The target is inactive tyrosine-protein kinase 7 from spiders of the Araneoidea, possibly a single domain of it. The binding site is mostly loops, with a few neighbouring strand residues.

Target sequence: MKYLVAIFCLILLVKADQDSLFFSPQPEDVTAMEGFPAELKCGASEKENVTIYWTLDGQRVENDTRRYMGGSNLLISRVSLLYDIGEFKCVATNVTSGRSIVSRGAQINILCE

The binder is a 63-residue minibinder that meets the site with two helices.

Starting sequence: LELIKKMLRTLRKNYVALEKMEKSSSSSGGSKKIKKMMKMLMRIAEILKYMYQFYYKLEQQNN

The predicted pose of the binder on its target:
Amino acid sequence: MKYLVAIFCLILLVKADQDSLFFSPQPEDVTAMEGFPAELKCGASEKENVTIYWTLDGQRVENDTRRYMGGSNLLISRVSLLYDIGEFKCVATNVTSGRSIVSRGAQINILCE
Amino acid sequence: LELIKKMLRTLRKNYVALEKMEKSSSSSGGSKKIKKMMKMLMRIAEILKYMYQFYYKLEQQNN
Repeated sequence: MKYLVAIFCLILLVKADQDSLFFSPQPEDVTAMEGFPAELKCGASEKENVTIYWTLDGQRVENDTRRYMGGSNLLISRVSLLYDIGEFKCVATNVTSGRSIVSRGAQINILCE
Repeated sequence: LELIKKMLRTLRKNYVALEKMEKSSSSSGGSKKIKKMMKMLMRIAEILKYMYQFYYKLEQQNN
């Protein structure tokens, strides 16, 4: 009796976890002026055991004082045409399963005035 | 406009590669040559930025 309940609970937990890793939200294009702040939003459906990083044109974006992560979002304190032009994607990895997913691409529509 | 964006992305890639080479250089002579190339790329980037601004405004006018 006790073992059947435990096995049933484990099956439910495994089944509930199988399709849980996706982006919510997916990153969207944003518009920002050069020299002003911008934020690219990305979230994983799972919060625990998931790591997120961003890429720009396939190159990992490193955290610094200008471009850094706020949670799962990419924050840019001052948009630069040269350094922020291109296609951003976020990459979520479940560290337990090793599964990785890659978001849609998002661009910053950079305004210059 | 899309061509200018591609040129800027390529220029950034080259600039970052040169910056990496400069940091790994043990020779001050080699470092000076790399720094000159990086300065030239920055001048080209300013021209491309100007062209981007011009064509961006032109597209806004034509809707």

On the target, one loop presents Leu81, Leu82, Tyr83, Ile85 and Gly86. The site also includes Leu56, the acidic Glu34 and Asp57, and the stretch from Ile110 to Cys112. Every structure and effect described here is computed from a model, and none is measured. Mutations are always in the binder, and each variant is made from the running best, initially the starting design.

How do Tyr15Ala, Ala45Arg and Tyr56Leu together alter recognition of the target? In helix 1, Tyr15 grazes the target's Tyr83; in helix 2, Ala45 grazes its Leu82 and Tyr56 packs against its Leu111. Predicted recognition worsens, and the model cannot place the variant confidently. Removing aromatic rings or putting a charge beside a leucine could be responsible, but the effects cannot be separated.

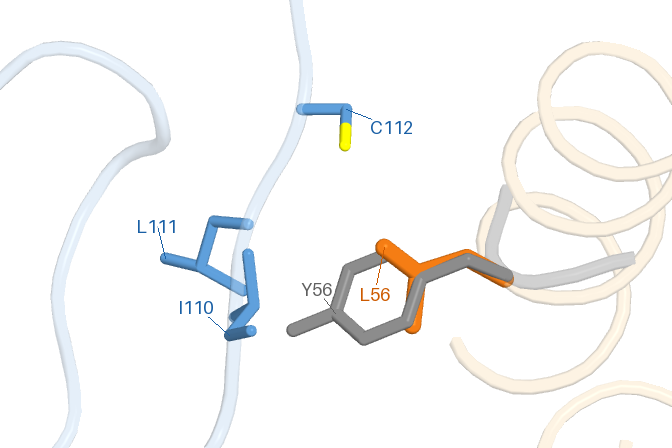
Tyr56Leu near the target's Ile110, Leu111 and Cys112, with the old side chain gray, the new one orange and target residues blue. Dashes in these pictures mark polar contacts in a single prediction; the text goes by what most predictions agree on, which may be fewer bonds.

Does Gln53Ile gain or lose affinity, given that Gln53 in helix 2 rests against the target's Cys112? It is predicted to lose affinity. No reliable bound arrangement emerges, and the original contact does not explain why isoleucine fares worse.

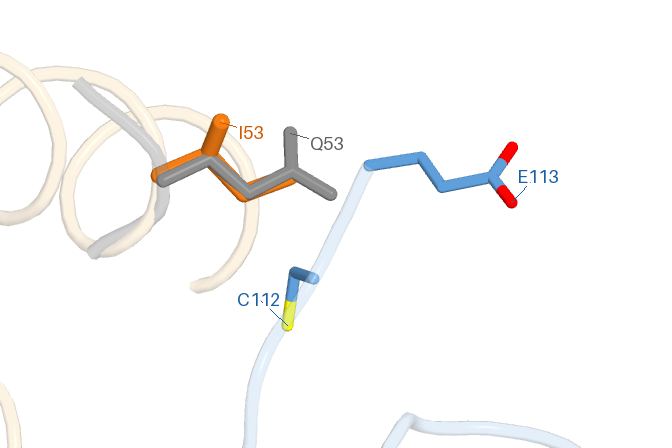
Gln53Ile beside the target's Cys112 and Glu113.

If only improvements are worth keeping, does Leu8Phe qualify? Leu8 in helix 1 packs against the target's Leu81 and Ile85. It does not qualify, as predicted binding falls and the binder's placement becomes uncertain. Phenylalanine is also hydrophobic, but its rigid ring may be too bulky for this space.

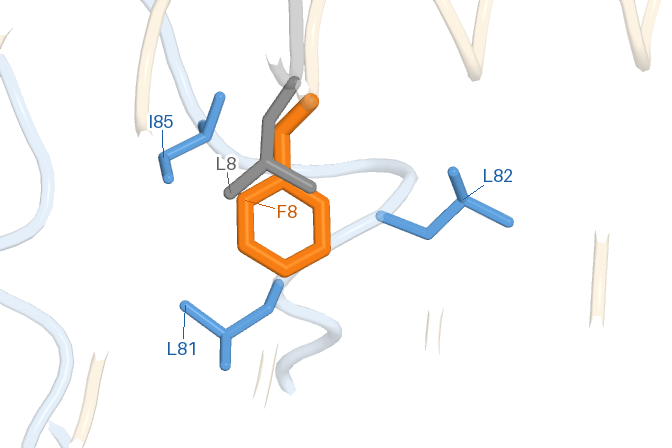
Leu8Phe among the target's Leu81, Leu82 and Ile85.

What consequence do Leu11Gln, Arg12Lys and Tyr52Leu have for binding? In helix 1, Leu11 touches the target's Leu82. Arg12 packs on the target's Leu56, forms a salt bridge with its Asp57, and both packs on and hydrogen-bonds to the backbone of Leu82, Tyr83 and Ile85. In helix 2, Tyr52 lies against the target's Leu81 and Cys112 and hydrogen-bonds to the Ile110 backbone.

Modelled binding becomes much weaker, with no convincing complex. Lysine lacks arginine's broad array of hydrogen-bond donors, leucine lacks tyrosine's hydroxyl, and glutamine makes a greasy contact polar. Any of these could contribute.

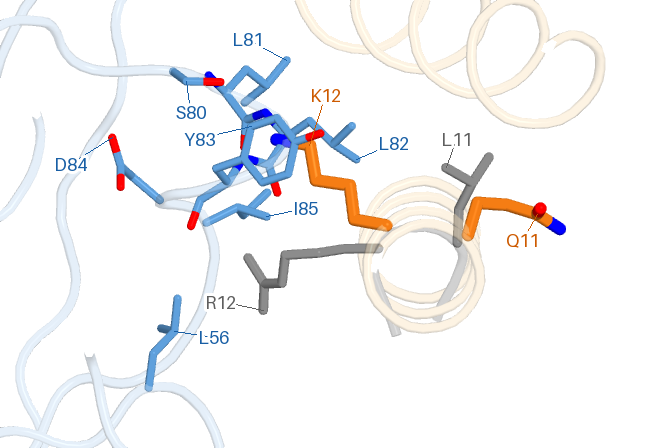
Arg12Lys and Leu11Gln, laid onto the earlier design's pose, near the target's Leu56 and its Ser80 to Ile85 stretch.

How does Arg9Asn affect recognition? Arg9 in helix 1 forms a salt bridge with the target's Asp57 and lies across its Ile85 and Gly86. Predicted recognition worsens sharply, and the binder finds no dependable position. Short, neutral asparagine probably supplies neither the reach for that packing nor the charge for the aspartate.

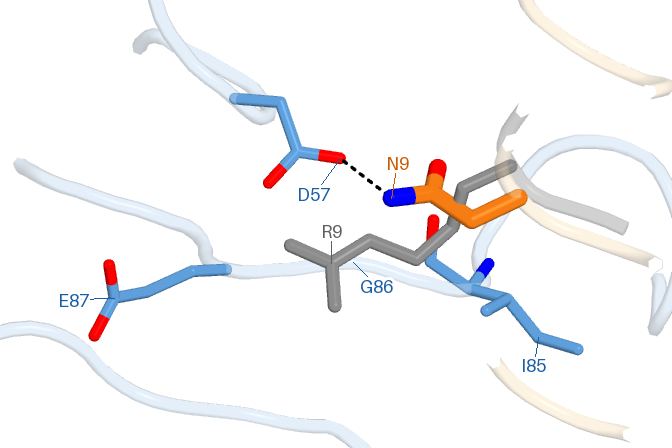
Arg9Asn with the target's Asp57, Ile85, Gly86 and Glu87.

Does Met42Gln gain or lose affinity? Met42 in helix 2 packs against the target's Leu82. Computed affinity drops, and the docking is uncertain. Glutamine is similar in length to methionine, so its polar amide is the likely mismatch with the leucine.

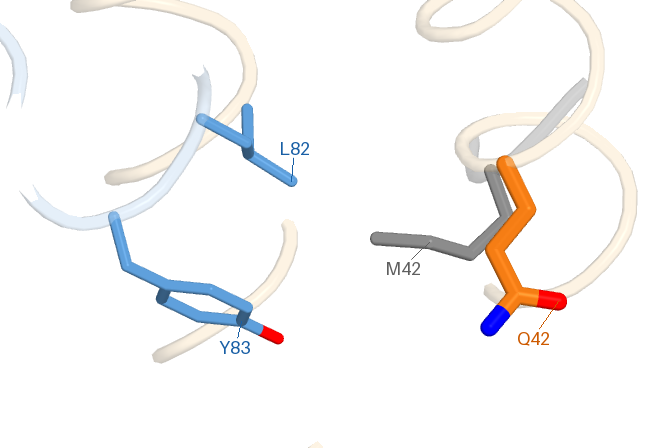
Met42Gln near the target's Leu82 and Tyr83.

Does Lys49Arg earn a place? Lys49 in helix 2 makes a salt bridge with the target's Glu34 and packs on its Leu81. It does: predicted binding rises greatly, and this variant becomes the running best. Arginine keeps the same partners, so the contacts alone do not explain the gain. Its flat guanidinium group may pair better with the carboxylate while covering more of the leucine.

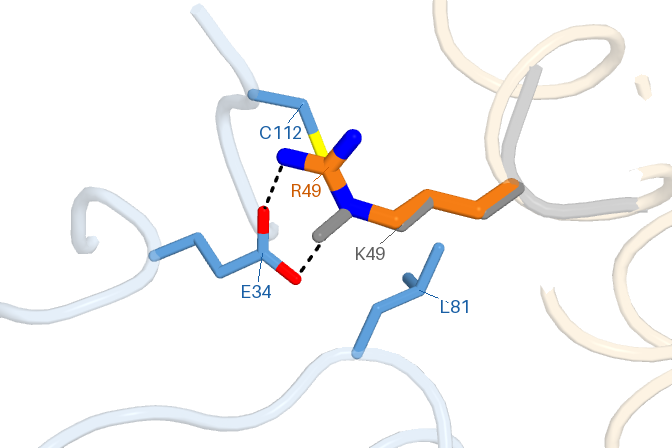
Lys49Arg with the target's Glu34, Leu81 and Cys112.

What happens to binding with Lys5Glu, Tyr15Met and Arg49Phe? Lys5 in helix 1 rests on the target's Ile85, Tyr15 brushes its Tyr83, and Arg49 engages its Glu34 and Leu81. Binding is predicted to become far weaker, without a trustworthy bound structure. Phenylalanine cannot form the salt bridge, and glutamate adds negative charge near an acidic site, though no mutation is isolated here.

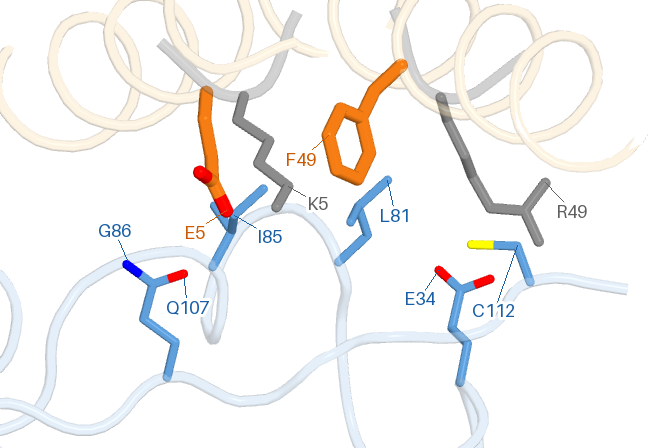
Arg49Phe and Lys5Glu, laid onto the earlier design's pose, with target residues including Glu34, Leu81 and Ile85.

How does Lys20Arg change recognition, when Lys20 in helix 1 has no lasting contact with the target? Predicted recognition is essentially unchanged, so Lys20 stays. Arginine just reaches the target's Gln59, apparently too lightly to matter.

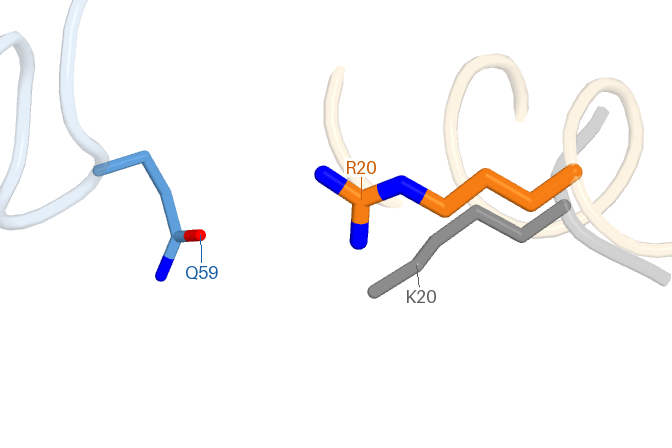
Lys20Arg near the target's Gln59.

Is affinity gained or lost with Leu8Lys, which replaces the leucine lying against the target's Leu81 and Ile85? The predicted loss is large, and the model no longer settles on a complex. Burying a charge among hydrophobic side chains is probably costly. Together with the phenylalanine result, this suggests that both size and greasiness matter here.

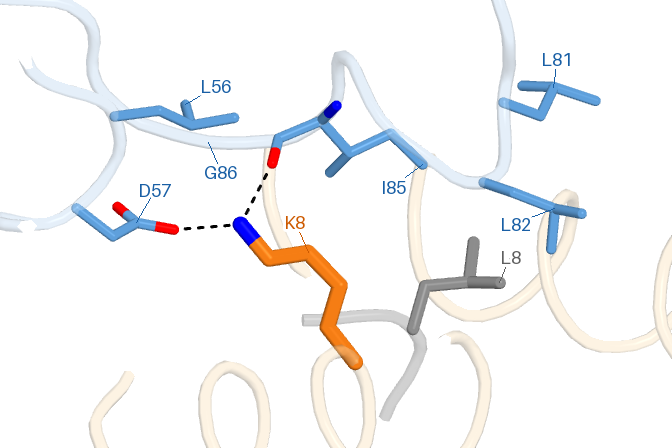
Leu8Lys among target residues including Leu81, Leu82 and Ile85.

Is Arg12Pro worth keeping? Arg12 pairs with the target's Asp57, touches its Leu56, and packs and hydrogen-bonds along its Leu82 to Ile85 loop. It is not: computed binding falls steeply, leaving no secure placement. Proline can make none of those polar interactions and tends to break helices, so the loss may reflect both missing contacts and a distorted helix 1.

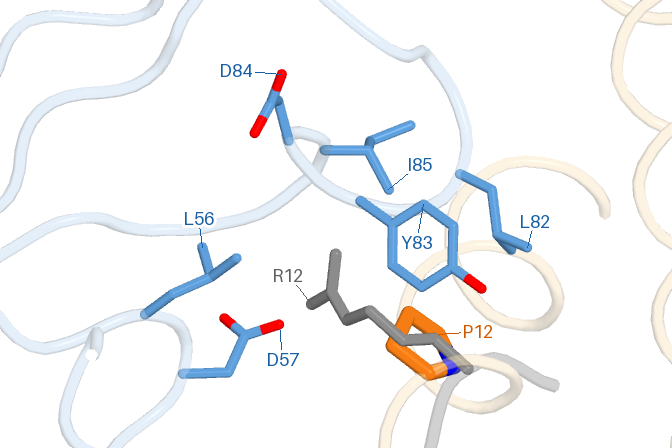
Arg12Pro, laid onto the earlier design's pose, with the target's Leu56, Asp57 and Leu82 to Ile85.

What does Tyr56Val do to binding, given that Tyr56 packs on the target's Leu111? Predicted binding stays about the same, and Tyr56 is retained. Valine only skims the target's Ile110 and Leu111, while the binder's Tyr52 gains packing on Ile110. The ring at position 56 seems dispensable, or its neighbour compensates.

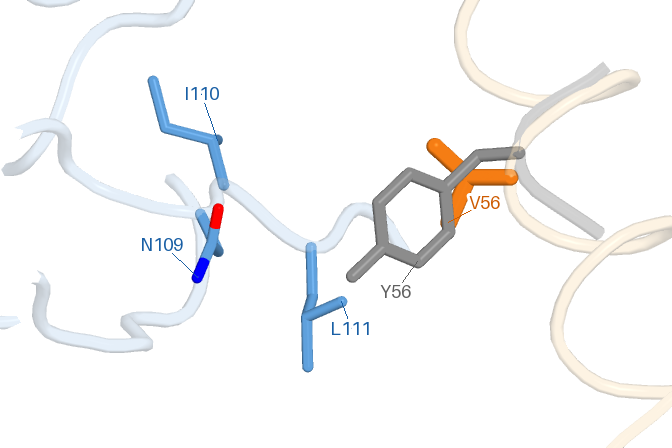
Tyr56Val beside the target's Asn109, Ile110 and Leu111.

How does Ala45Phe alter recognition? The small Ala45 in helix 2 hardly reaches the target's Leu82. Predicted recognition improves, making this the running best. Phe45 packs on both Leu81 and Leu82, probably covering hydrophobic surface that alanine leaves open.

Helix 1 adjusts too. The binder's Lys13 now meets the target's Asp57, and Tyr15 packs on its Leu82 and Tyr83. Meanwhile Lys5 leaves the target's Ile85, Leu11 leaves its Leu82, and Arg12 loses its hydrogen bond to the Leu82 backbone.

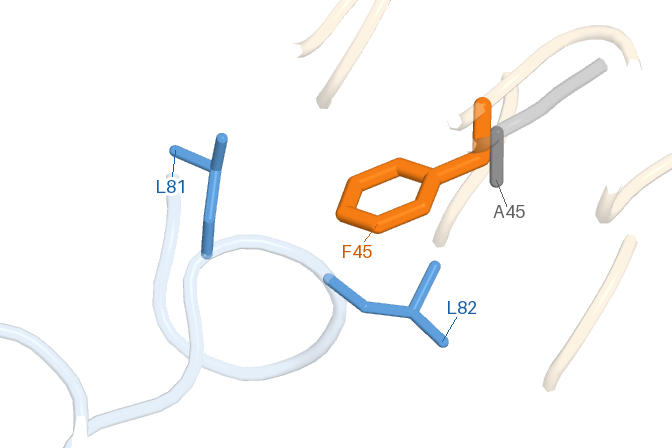
Ala45Phe with the target's Leu81 and Leu82.

Does Met42Asp gain or lose affinity, now that Met42 only grazes the target's Leu82? It loses affinity in the model. Asp42 makes no persistent contact, and although the binder's Leu11 regains the target's Leu82, Lys13 loses its contact with Asp57. As with glutamine, a polar group seems poorly suited beside this leucine.

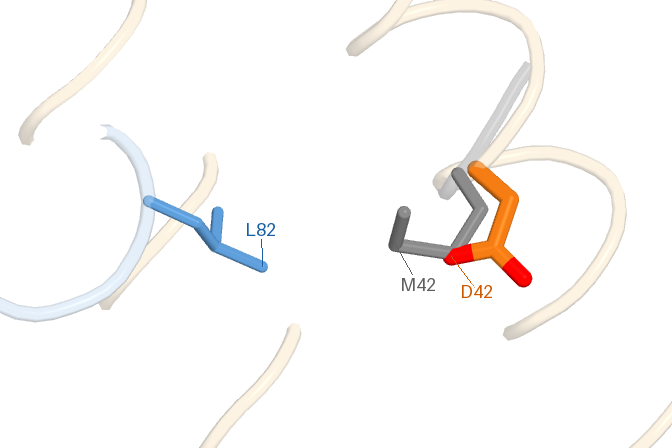
Met42Asp near the target's Leu82.

Do Ile4Val, Gln53Val and Gln60Leu together make the cut? Gln53 packs on the target's Cys112, while Ile4 in helix 1 and Gln60 in helix 2 have no regular partner. They do: predicted binding goes up, and all three enter the running best. Val53 only brushes Cys112, and Val4 and Leu60 make no steady contact. The contacts do not explain the gain, and no single mutation can take the credit, especially as the similar Gln53Ile fared worse on its own.

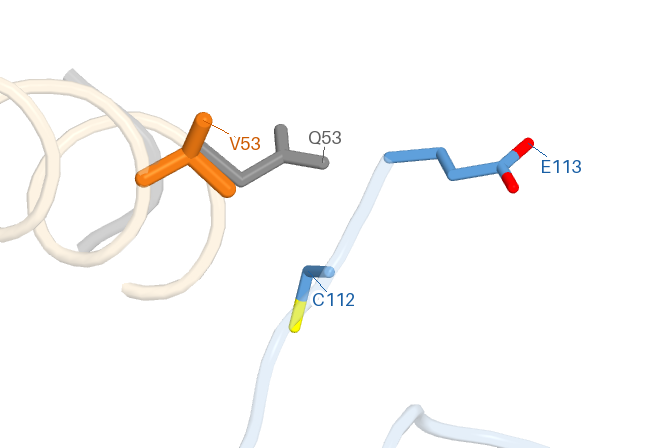
Gln53Val beside the target's Cys112 and Glu113.

What follows for binding when Phe45Val replaces the ring lying on the target's Leu81 and Leu82? Predicted binding becomes weaker. Valine keeps Leu82 but misses Leu81. The binder's Lys13 and Tyr15 lose the packing gained with phenylalanine, while Lys5 regains the target's Ile85 and Arg12 its hydrogen bond to the Leu82 backbone. This near reversal suggests that position 45 needs enough bulk to span both leucines.

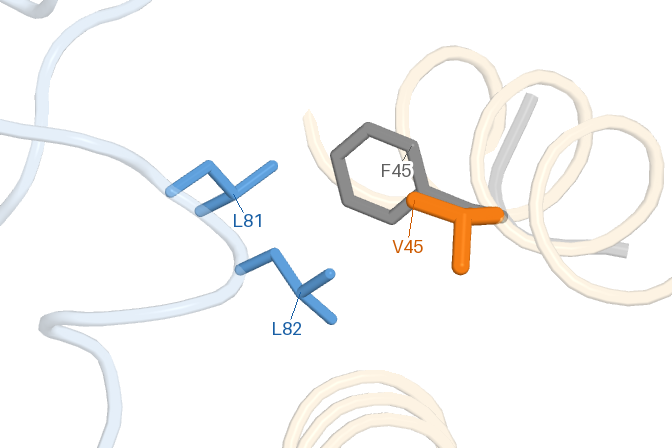
Phe45Val with the target's Leu81 and Leu82.

How does Lys20Arg affect recognition in the present running best, where Lys20 still lacks a steady partner? Computed recognition is again about the same, and lysine stays. Arginine once more only grazes the target's Gln59, suggesting that this position is peripheral.

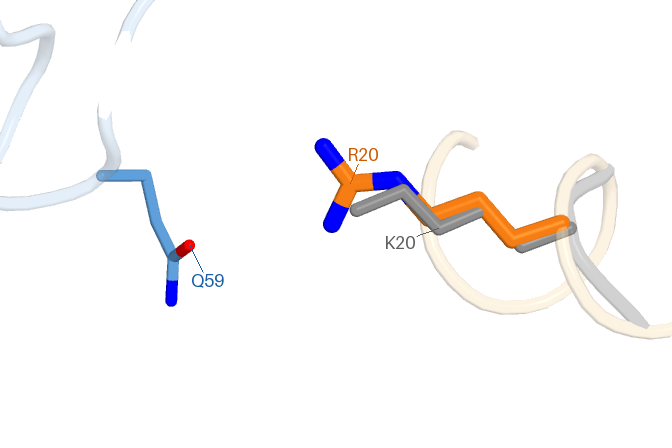
Lys20Arg and the target's Gln59.

Does Lys39Arg gain or lose affinity, when Lys39 in helix 2 makes no sustained contact with the target? Neither; predicted affinity is roughly conserved, and the mutation is not kept. Arg39 also finds no partner, and firmer packing of the binder's Val53 on the target's Cys112 brings no evident benefit.

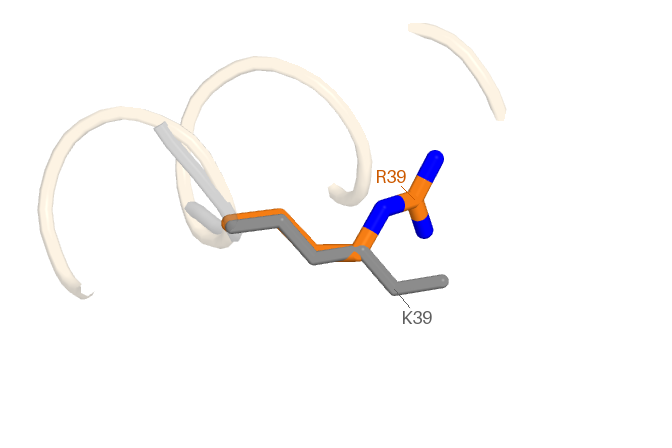
Lys39Arg, with no target residue close enough to be drawn.

Does Lys35Ala qualify as an improvement? Lys35 in helix 2 has no regular contact with the target. It does not, since modelled binding is about flat. Alanine also stays clear of the target, so this position probably contributes little to the interface.

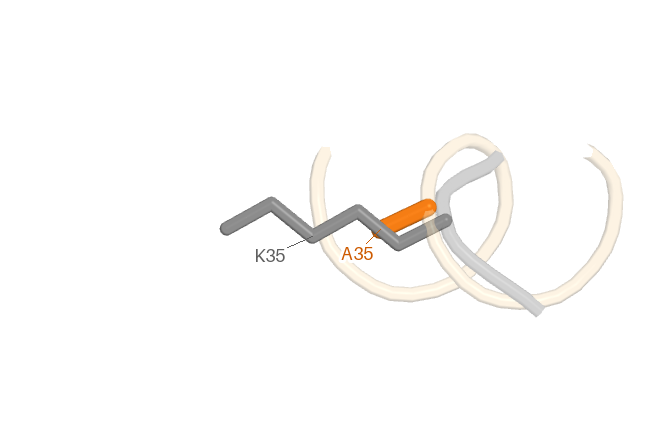
Lys35Ala, with no target residue near enough to be shown.

The best design overall carries Ile4Val, Ala45Phe, Lys49Arg, Gln53Val and Gln60Leu. It is predicted to bind far better than the starting design, with a confidently modelled interface.

Final sequence: LELVKKMLRTLRKNYVALEKMEKSSSSSGGSKKIKKMMKMLMRIFEILRYMYVFYYKLELQNN

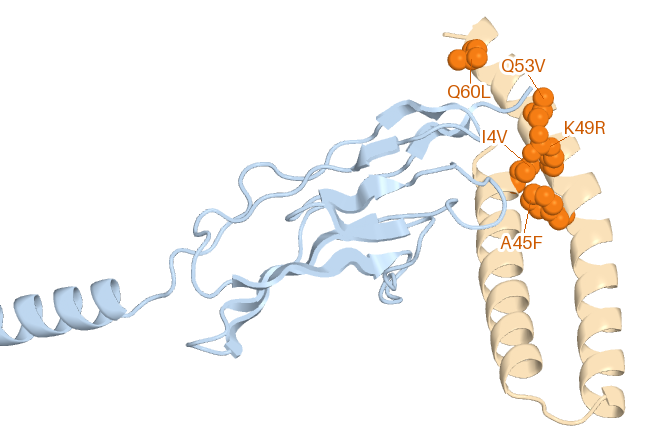
The final complex, with the target pale blue, the binder pale orange and side chains that differ from the start as orange spheres.

The predictions favor a binder that covers the target's Leu81, Leu82 and Ile85 with well-fitted hydrophobic side chains: leucine at position 8, methionine at 42 and a large ring at 45. Around this patch they favor arginines, with binder positions 9 and 12 facing the target's Asp57 and position 49 facing its Glu34. Arg12 also hydrogen-bonds to the target's Ile85 backbone, and arginine clearly outperforms lysine at 49.

The binder's Tyr52 packs on the target's Leu81, Ile110 and Cys112 and hydrogen-bonds to the Ile110 backbone, though its importance is never tested alone. The binder's Tyr15, Val16 and Glu19 surround the target's Tyr83 in the final model. Binder positions 20, 35, 39 and 56 tolerate the substitutions tried singly there.

The predictions argue against a ring or positive charge at binder position 8, polar or acidic groups at 42, a small side chain at 45, isoleucine at 53, proline at 12, and giving up the arginines that reach the target's acidic residues.